# Reshaping a nanobody against a tautomerase family protein

A tryptophan sits on a β-strand of this target, a tautomerase family protein, offering its broad indole ring to a binder. Histidines and small polar residues occupy the strands nearby. The binder was a 125-residue nanobody, numbered here sequentially along its chain rather than by an antibody scheme.

Target: MTSEPESWTIKHFSQANPVGPGQDSVPALLRRIADSIEQRPGIEVQDVILHSEVTADGDWWSATVYFHEPSL

Starting nanobody: QVQLQESGGGLVQAGGSLRLSCAASGRTFPLLIMGWFRQAPGKEREFVATIDKIIDITYYTDSVKGRFTISRDNAKNTVYLQMNSLKPDDTAVYYCAAGEIASSDYPDESLYNYWGQGTQVTVSS

Co-folded model of the target and the binder:
């Protein structure tokens, strides 16, 4: 049994909309993020932070997911 | 498409310093991470350092912590690697790398979509 106190190491990934048409779509970004979370079964999401930048082609949206992996 | 151009490599004595630069050109705003890898003769390429522009952090391999500092000039789309207290073991070709995907597993080469041609750093004893 390994019931020692766990070290909390927060992990993250960031993902953005592709450049070009649709780069400003928050719904498209959210679907992309949902798919990425599902590709990592068993993670425990702590935060999803949306971020935008103004570019010559309009707003460009990205997100960072902060998560940890449960103890084994 | 994005192109990366390294500069600043050269010959330096042990204990000396060098500053590498990596200029990114093209449609660079989708780059979320930029960093450095190095390859010594006969060895596999290894991770050195990365800067993440989204969450504004730097990450280093253990052997360079405290000696190397990575920084970014967003206005120029340029990343720098300040290398202090250089050792002969730091001799390698240094590659700039950049990615449109970021994660906390920064040493994973699969995060990096774009690579420069490399710049030689030689540290003499």
């Amino acid at each position: 049994m390994t019931s020692e106190p766990e070290s909390w190491t927060i992990k993250h990934f960031s993902q953005a909309n592709p450049v070009g048409p649709g780069q400003d779509s928050v719904p498209a970004l959210l679907r992309r993020i949902a798919d990425s979370i599902e590709q990592r079964p068993g993670i425990e999401v702590q935060d999803v932070i949306l971020h935008s930048e103004v570019t010559a082609d309009g707003d460009w949206w990205s997100a960072t997911v902060y998560f940890h992996e449960p103890s084994l | 498409q994005v192109q990366l151009q390294e500069s600043g490599g050269g010959l330096v004595q042990a204990g000396g310093s060098l500053r590498l630069s990596c200029a990114a050109s093209g449609r660079t705003f989708p780059l979320l991470i930029m960093g450095w890898f190095r390859q010594a003769p006969g060895k596999e390429r290894e991770f050195v350092a990365t800067i993440d522009k989204i969450i504004d952090i730097t990450y280093y391999t253990d052997s360079v912590k405290g000696r190397f500092t990575i920084s970014r000039d967003n206005a120029k789309n340029t990343v720098y690697l300040q290398m202090n207290s250089l050792k002969p073991d730091d001799t390698a070709v240094y590659y700039c790398a950049a990615g449109e995907i970021a994660s906390s597993d920064y040493p994973d080469e699969s995060l990096y979509n774009y690579w420069g041609q490399g710049t030689q750093v030689t540290v003499s004893s």

All structures and binding effects were computed, not measured, and may be mistaken. In the starting model, the nanobody's CDR1 and CDR2 loops lay against target residues including Val19, Trp60 and His12, while CDR3 made backbone hydrogen bonds to the target strand carrying His12 and Ser14. Each mutant was built on the best design so far, the working design, and compared with it. Substitutions always refer to the nanobody.

## Pro30 to Val, Ala102 to Thr

Pro30 in CDR1 rested on target Val19, and Ala102 in CDR3 shared a backbone hydrogen bond with target Ser14. Predicted binding was much weaker, and the mutant had no reliable placement. Both new residues are β-branched and may have disturbed the local backbone.

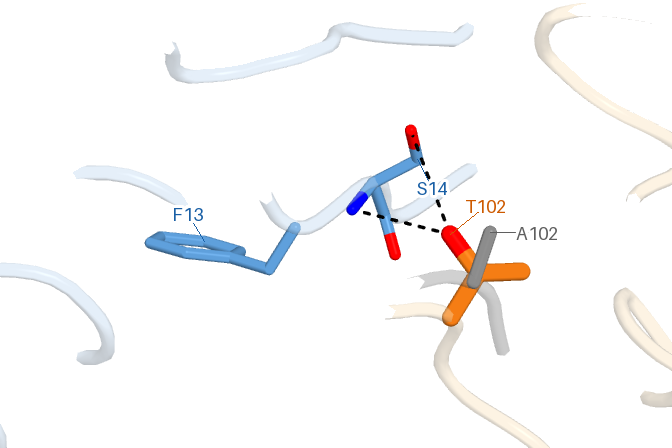
Ala102 to Thr beside target Phe13 and Ser14, with the old side chain gray, the new one orange and target residues blue. Throughout, dashed lines are the polar contacts of just the one model drawn; the text goes by what most predictions agree on, which may be fewer bonds.

## Ile55 to Val, Ser104 to Asp, Asp108 to Pro

Ile55 in CDR2 touched target His12 and Thr64. In CDR3, Ser104 lay against target Lys11 and His12 and hydrogen-bonded to the latter's backbone, while Asp108 had no lasting contact. Predicted binding weakened, leaving the pose uncertain. Proline might have bent CDR3 unfavorably, but its effect was not isolated.

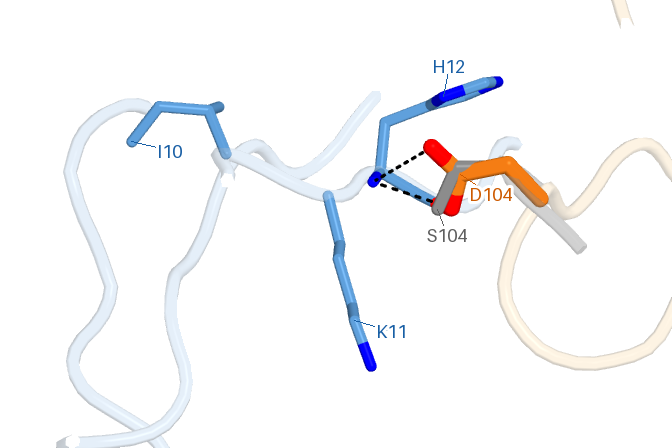
Ser104 to Asp near target Ile10, Lys11 and His12.

## Arg27 to Asn, Ile55 to His, Ala102 to Asp

Arg27 in CDR1 only grazed target Val19, Ile55 met target His12 and Thr64, and Ala102 paired with target Ser14. This mutant was predicted to bind more weakly, with no dependable pose. Polar groups replacing two nonpolar side chains may have lacked partners.

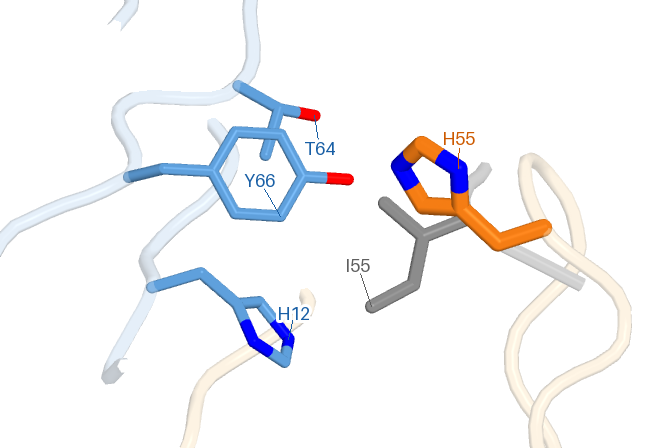
Ile55 to His, overlaid on the earlier pose, with target His12, Thr64 and Tyr66.

## Phe29 to Leu, Pro30 to Thr, Ser104 to Leu

Phe29 in CDR1 spanned target Val19, Thr55 and Trp60. Pro30 also touched Val19, and Ser104 bonded to target His12. The result was far weaker predicted binding and an unresolved complex. Leucine cannot hydrogen-bond through its side chain as serine can, though either CDR1 change could also have mattered.

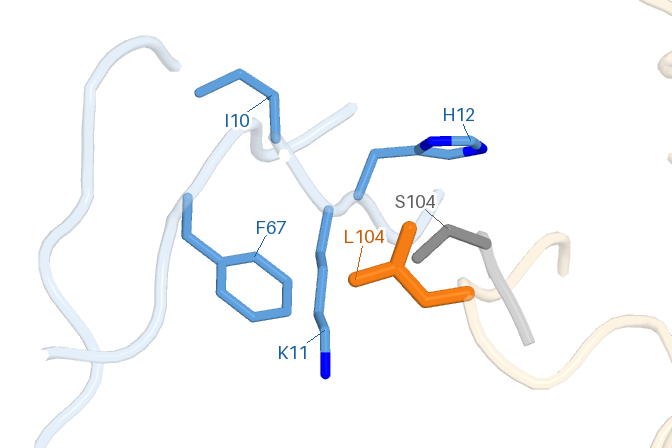
Ser104 to Leu, overlaid on the earlier pose, near target Ile10, Lys11 and His12.

## Leu32 to Tyr, Ser104 to Arg

Leu32 in CDR1 nestled against target Ser14 and Trp60, while Ser104 adjoined target Lys11 and His12. Predicted binding fell sharply, and no clear pose emerged. Tyrosine may have been too bulky, or arginine repelled by the target's lysine.

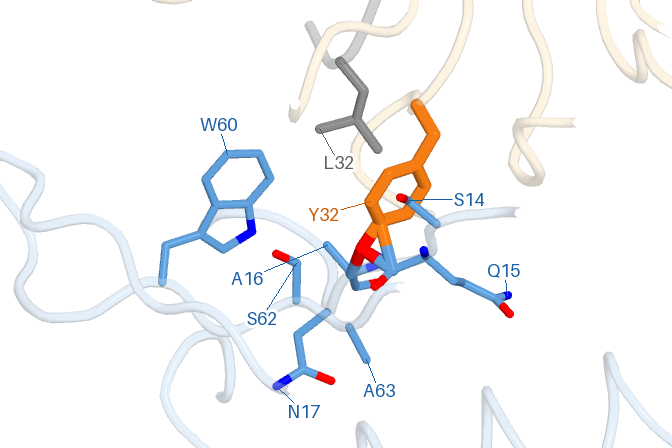
Leu32 to Tyr among target Ser14, Gln15, Ala16 and Trp60.

## Ala102 to Leu

Ala102 held target Ser14 through its backbone. With leucine there, predicted binding was weaker and the placement doubtful. Backbone pairing brings two chains close, so a larger side chain may not fit, consistent with the threonine and aspartate mutants.

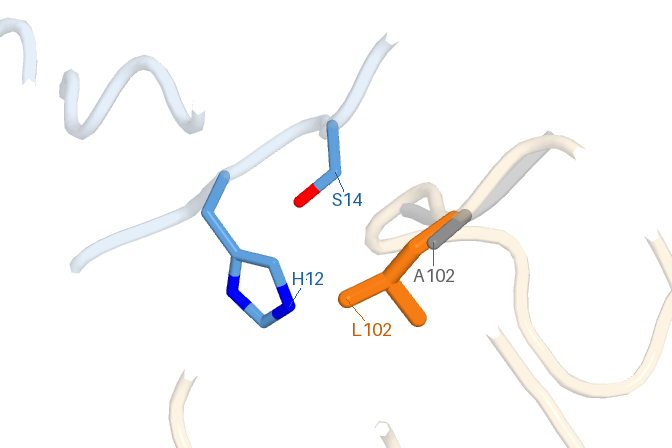
Ala102 to Leu near target His12 and Ser14.

## Pro30 to Ile, Ser104 to Asp

Pro30 leaned on target Val19, and Ser104 on target Lys11 and His12. The pair gave weaker predicted binding. Without a trustworthy pose, contacts could not show which substitution was responsible.

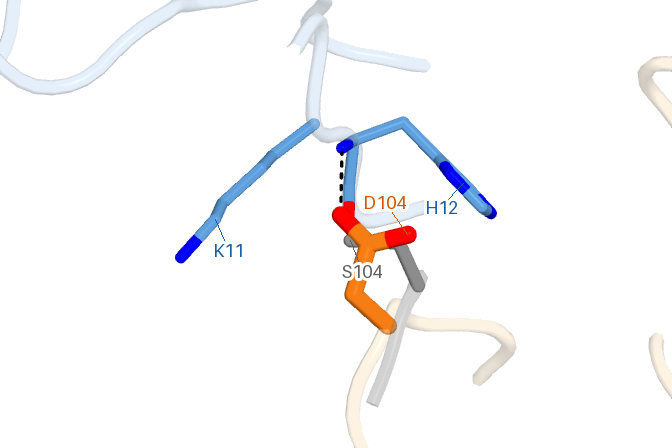
Ser104 to Asp beside target Lys11 and His12.

## Leu32 to Tyr

This time Leu32, the neighbor of target Ser14 and Trp60, changed alone. Predicted binding was again much weaker, with no settled pose. Tyrosine was therefore sufficient for the loss without Arg104, probably because its rigid ring overfilled a leucine-sized space.

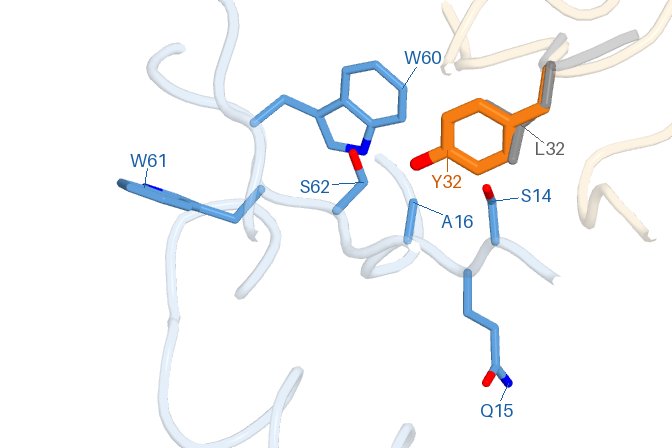
Leu32 to Tyr with target Ser14, Gln15, Trp60 and Ser62.

## Phe29 to Val, Ile55 to Thr, Ser103 to Asn

Phe29 covered target Val19, Thr55 and Trp60, Ile55 met target His12 and Thr64, and Ser103 in CDR3 touched target Phe13. Weaker predicted binding followed, and the docking was ambiguous. Reduced nonpolar surface was one possible cause.

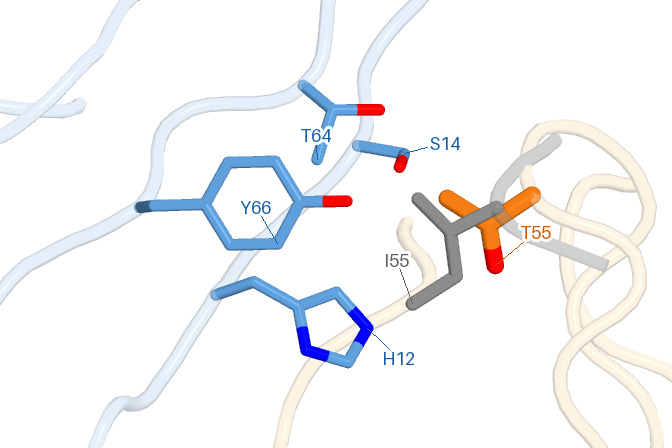
Ile55 to Thr near target His12, Ser14, Thr64 and Tyr66.

## Pro30 to Ile

Pro30, against target Val19, was the only residue replaced. Predicted binding weakened, and the nanobody could not be placed with confidence. Isoleucine is also nonpolar, so proline's compact shape or its restraint on the backbone likely mattered. That would fit the valine and threonine mutants too.

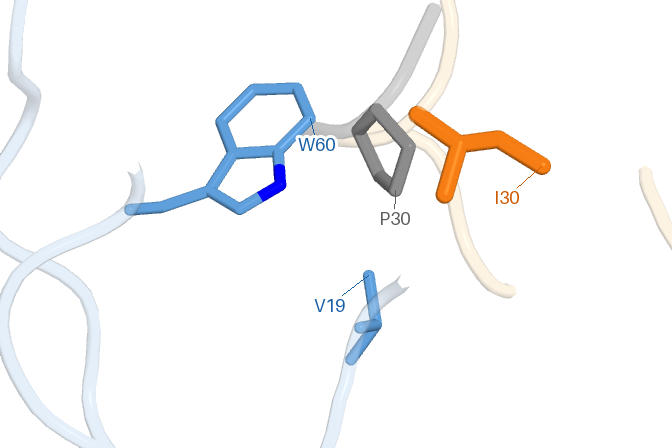
Pro30 to Ile near target Val19 and Trp60.

## Ile55 to Val

Ile55 lay on target His12 and Thr64, and valine shortened it by one carbon. Predicted binding was stronger, and this became the working design. Val55 kept both contacts, while nanobody Tyr106 stopped packing against target His12. The contacts did not explain the gain, though a smaller nonpolar group may have seated more comfortably.

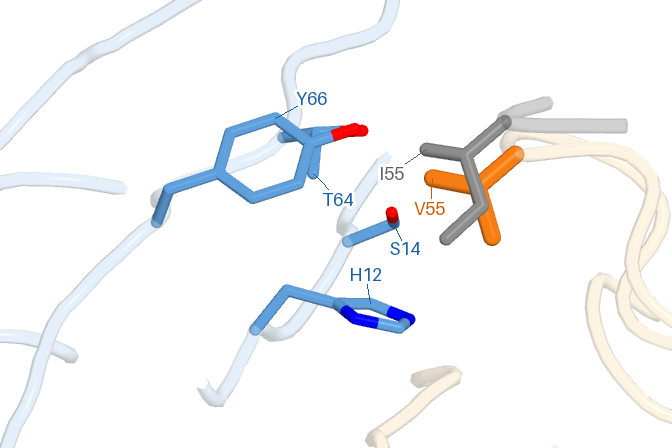
Ile55 to Val with target His12, Ser14, Thr64 and Tyr66.

## Leu32 to Ile, Asp52 to Tyr, Ile54 to Leu

Leu32 now touched target Ser14, Gln15, Ala16 and Trp60. In CDR2, Asp52 brushed target His12, and Ile54 sat on target Ser14 and His51. Predicted binding was far weaker, and no credible pose remained. Swapping leucine and isoleucine moves a branch point, which could spoil close packing, as could the added tyrosine ring.

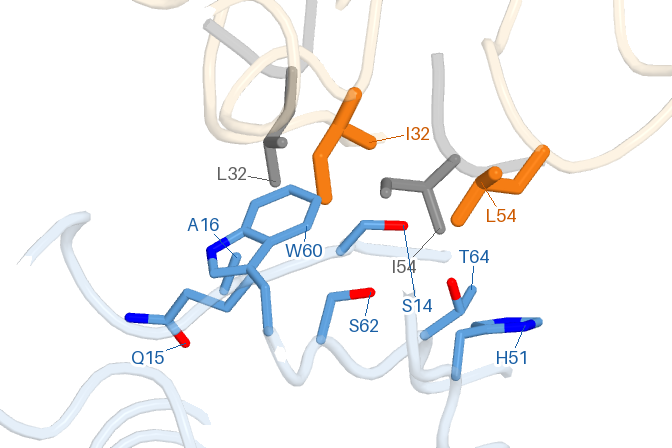
Leu32 to Ile and Ile54 to Leu near target Ser14, His51 and Trp60.

## Asp52 to Glu, Ser104 to Asp, Asp105 to Glu

Asp52 scarcely reached target His12, Ser104 packed and hydrogen-bonded with it, and Asp105 in CDR3 skimmed target Lys11. Predicted binding strengthened, and all three substitutions joined the working design.

Glu52 hydrogen-bonded to target His12 and packed against it, plausibly thanks to its extra carbon. Asp104 traded the serine's contacts for a salt bridge to target Arg40, while Glu105 had no persistent partner. The credit could not be divided. Still, Val55 and Asp104 now coexisted, casting suspicion on Pro108 in the earlier mutant that held all three.

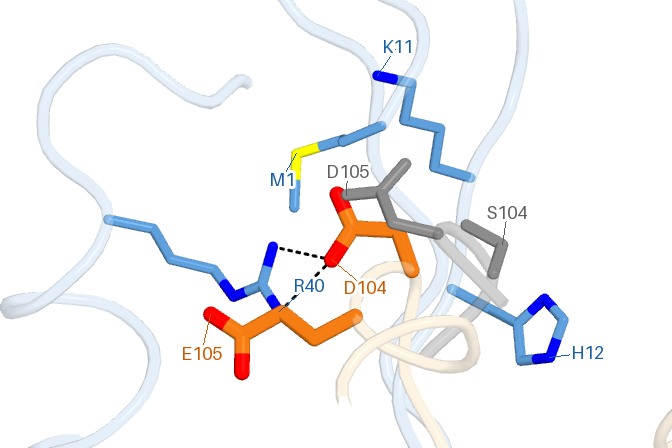
Ser104 to Asp and Asp105 to Glu with target Lys11, His12 and Arg40.

## Ile57 to Ser, Asp104 to Gly

Ile57 in CDR2 was at the fringe of target His12, and Asp104 paired with target Arg40. The mutant's predicted binding was weaker. Ser57 made no stable contact, and Gly104 only brushed His12. Losing the salt bridge was a plausible cause, although not an isolated one.

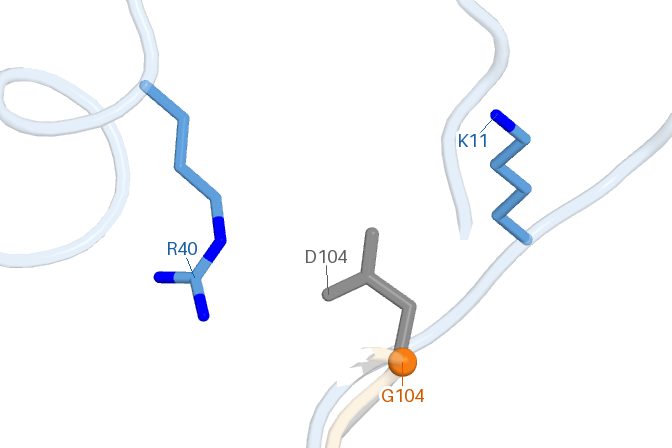
Asp104 to Gly near target Lys11 and Arg40.

## Phe29 to Pro, Val55 to Phe

Phe29 still lay across target Val19, Thr55 and Trp60, and Val55 touched target His12. Predicted binding dropped steeply, with the pose left undetermined. Phenylalanine may have crowded a spot that suited valine, or a second consecutive proline may have distorted CDR1.

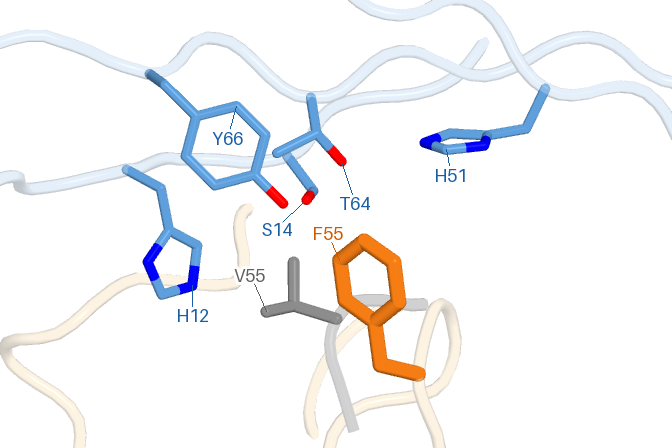
Val55 to Phe among target His12, His51, Thr64 and Tyr66.

## Glu52 to Asn, Val55 to Gln

Both old residues touched target His12, Glu52 with a hydrogen bond. Replacing them made predicted binding much weaker and the placement unreliable. Asparagine is shorter than glutamate and uncharged, while glutamine is longer than valine and polar, so either could have upset the fit around the histidine.

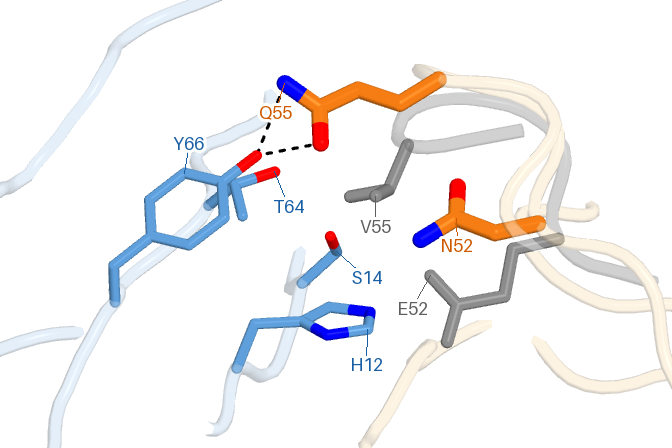
Val55 to Gln and Glu52 to Asn near target His12, Ser14 and Thr64.

## Glu52 to Asp, Asp104 to Gly

Glu52 bonded to target His12, and Asp104 to target Arg40. Far weaker binding was predicted, without a convincing pose. The loss exceeded that of the other Gly104 mutant, hinting that glutamate's reach mattered as well as its charge.

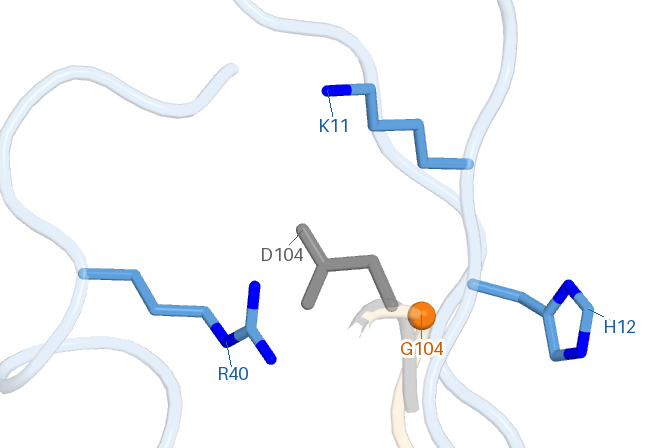
Asp104 to Gly, overlaid on the earlier pose, with target Lys11, His12 and Arg40.

## Phe29 to Lys, Pro107 to Gly

Phe29 contacted target Val19, Thr55 and Trp60, whereas Pro107 in CDR3 had no regular partner. Predicted binding was stronger, and both substitutions were kept.

Neither new residue held a steady contact. Instead, nanobody Thr28 gained a backbone hydrogen bond to target Val19, Pro30 reached target Ala16, and Ile54 met target Trp60. Removing the ring may have let the loops resettle, or glycine may have relaxed CDR3. Leucine, valine and proline at position 29 had all appeared in weaker mutants, so ring removal was no guarantee.

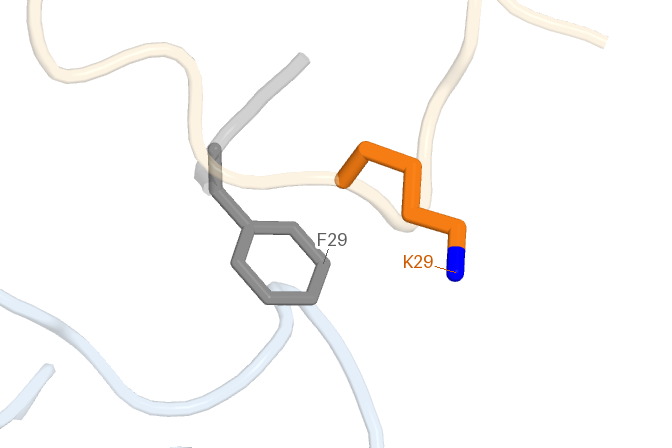
Phe29 to Lys, with the old binder overlaid on the new pose and no target residue close enough to draw.

## What this target wants from a binder

The best design overall carried Lys29, Glu52, Val55, Asp104, Glu105 and Gly107. Its predicted binding was far stronger than the starting nanobody's, with moderate confidence in the modelled interface.

Final nanobody: QVQLQESGGGLVQAGGSLRLSCAASGRTKPLLIMGWFRQAPGKEREFVATIEKIVDITYYTDSVKGRFTISRDNAKNTVYLQMNSLKPDDTAVYYCAAGEIASDEYGDESLYNYWGQGTQVTVSS

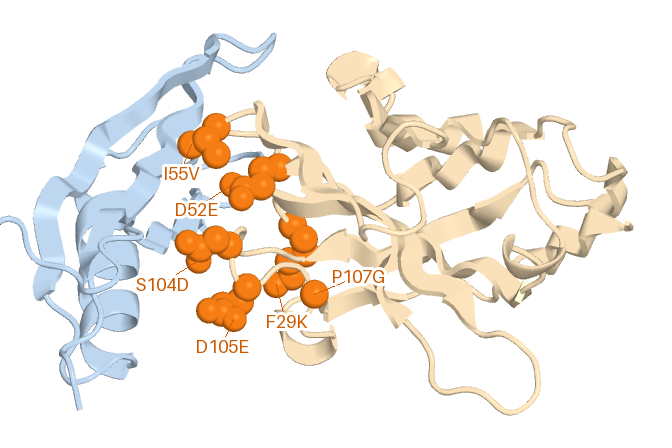
The final complex, with the target pale blue, the nanobody pale orange and side chains that differ from the start as orange spheres.

The predictions favor close backbone pairing with small side chains along the target's His12 to Ser14 stretch. Nanobody Ala102 bonded to target Ser14, with Ile101 and Ser103 against target Phe13. Around target Trp60, they favor aliphatic packing from Leu32 and Ile54, with Pro30 nearby. Lys53, never varied, added a salt bridge to target Glu53.

Near target His12, they favor a long acidic side chain at nanobody position 52, a small nonpolar one at 55 (on target Thr64 in the final model) and aspartate at 104. That aspartate ended up against target Lys11 and His12, bonded to the histidine's backbone, so its Arg40 salt bridge was not a constant feature.

The clearest things to avoid, each predicted to weaken binding alone, were tyrosine at 32, leucine at 102 and isoleucine at 30. Bulky or polar residues at 55 and glycine at 104 also looked unfavorable, but were tried only in combinations.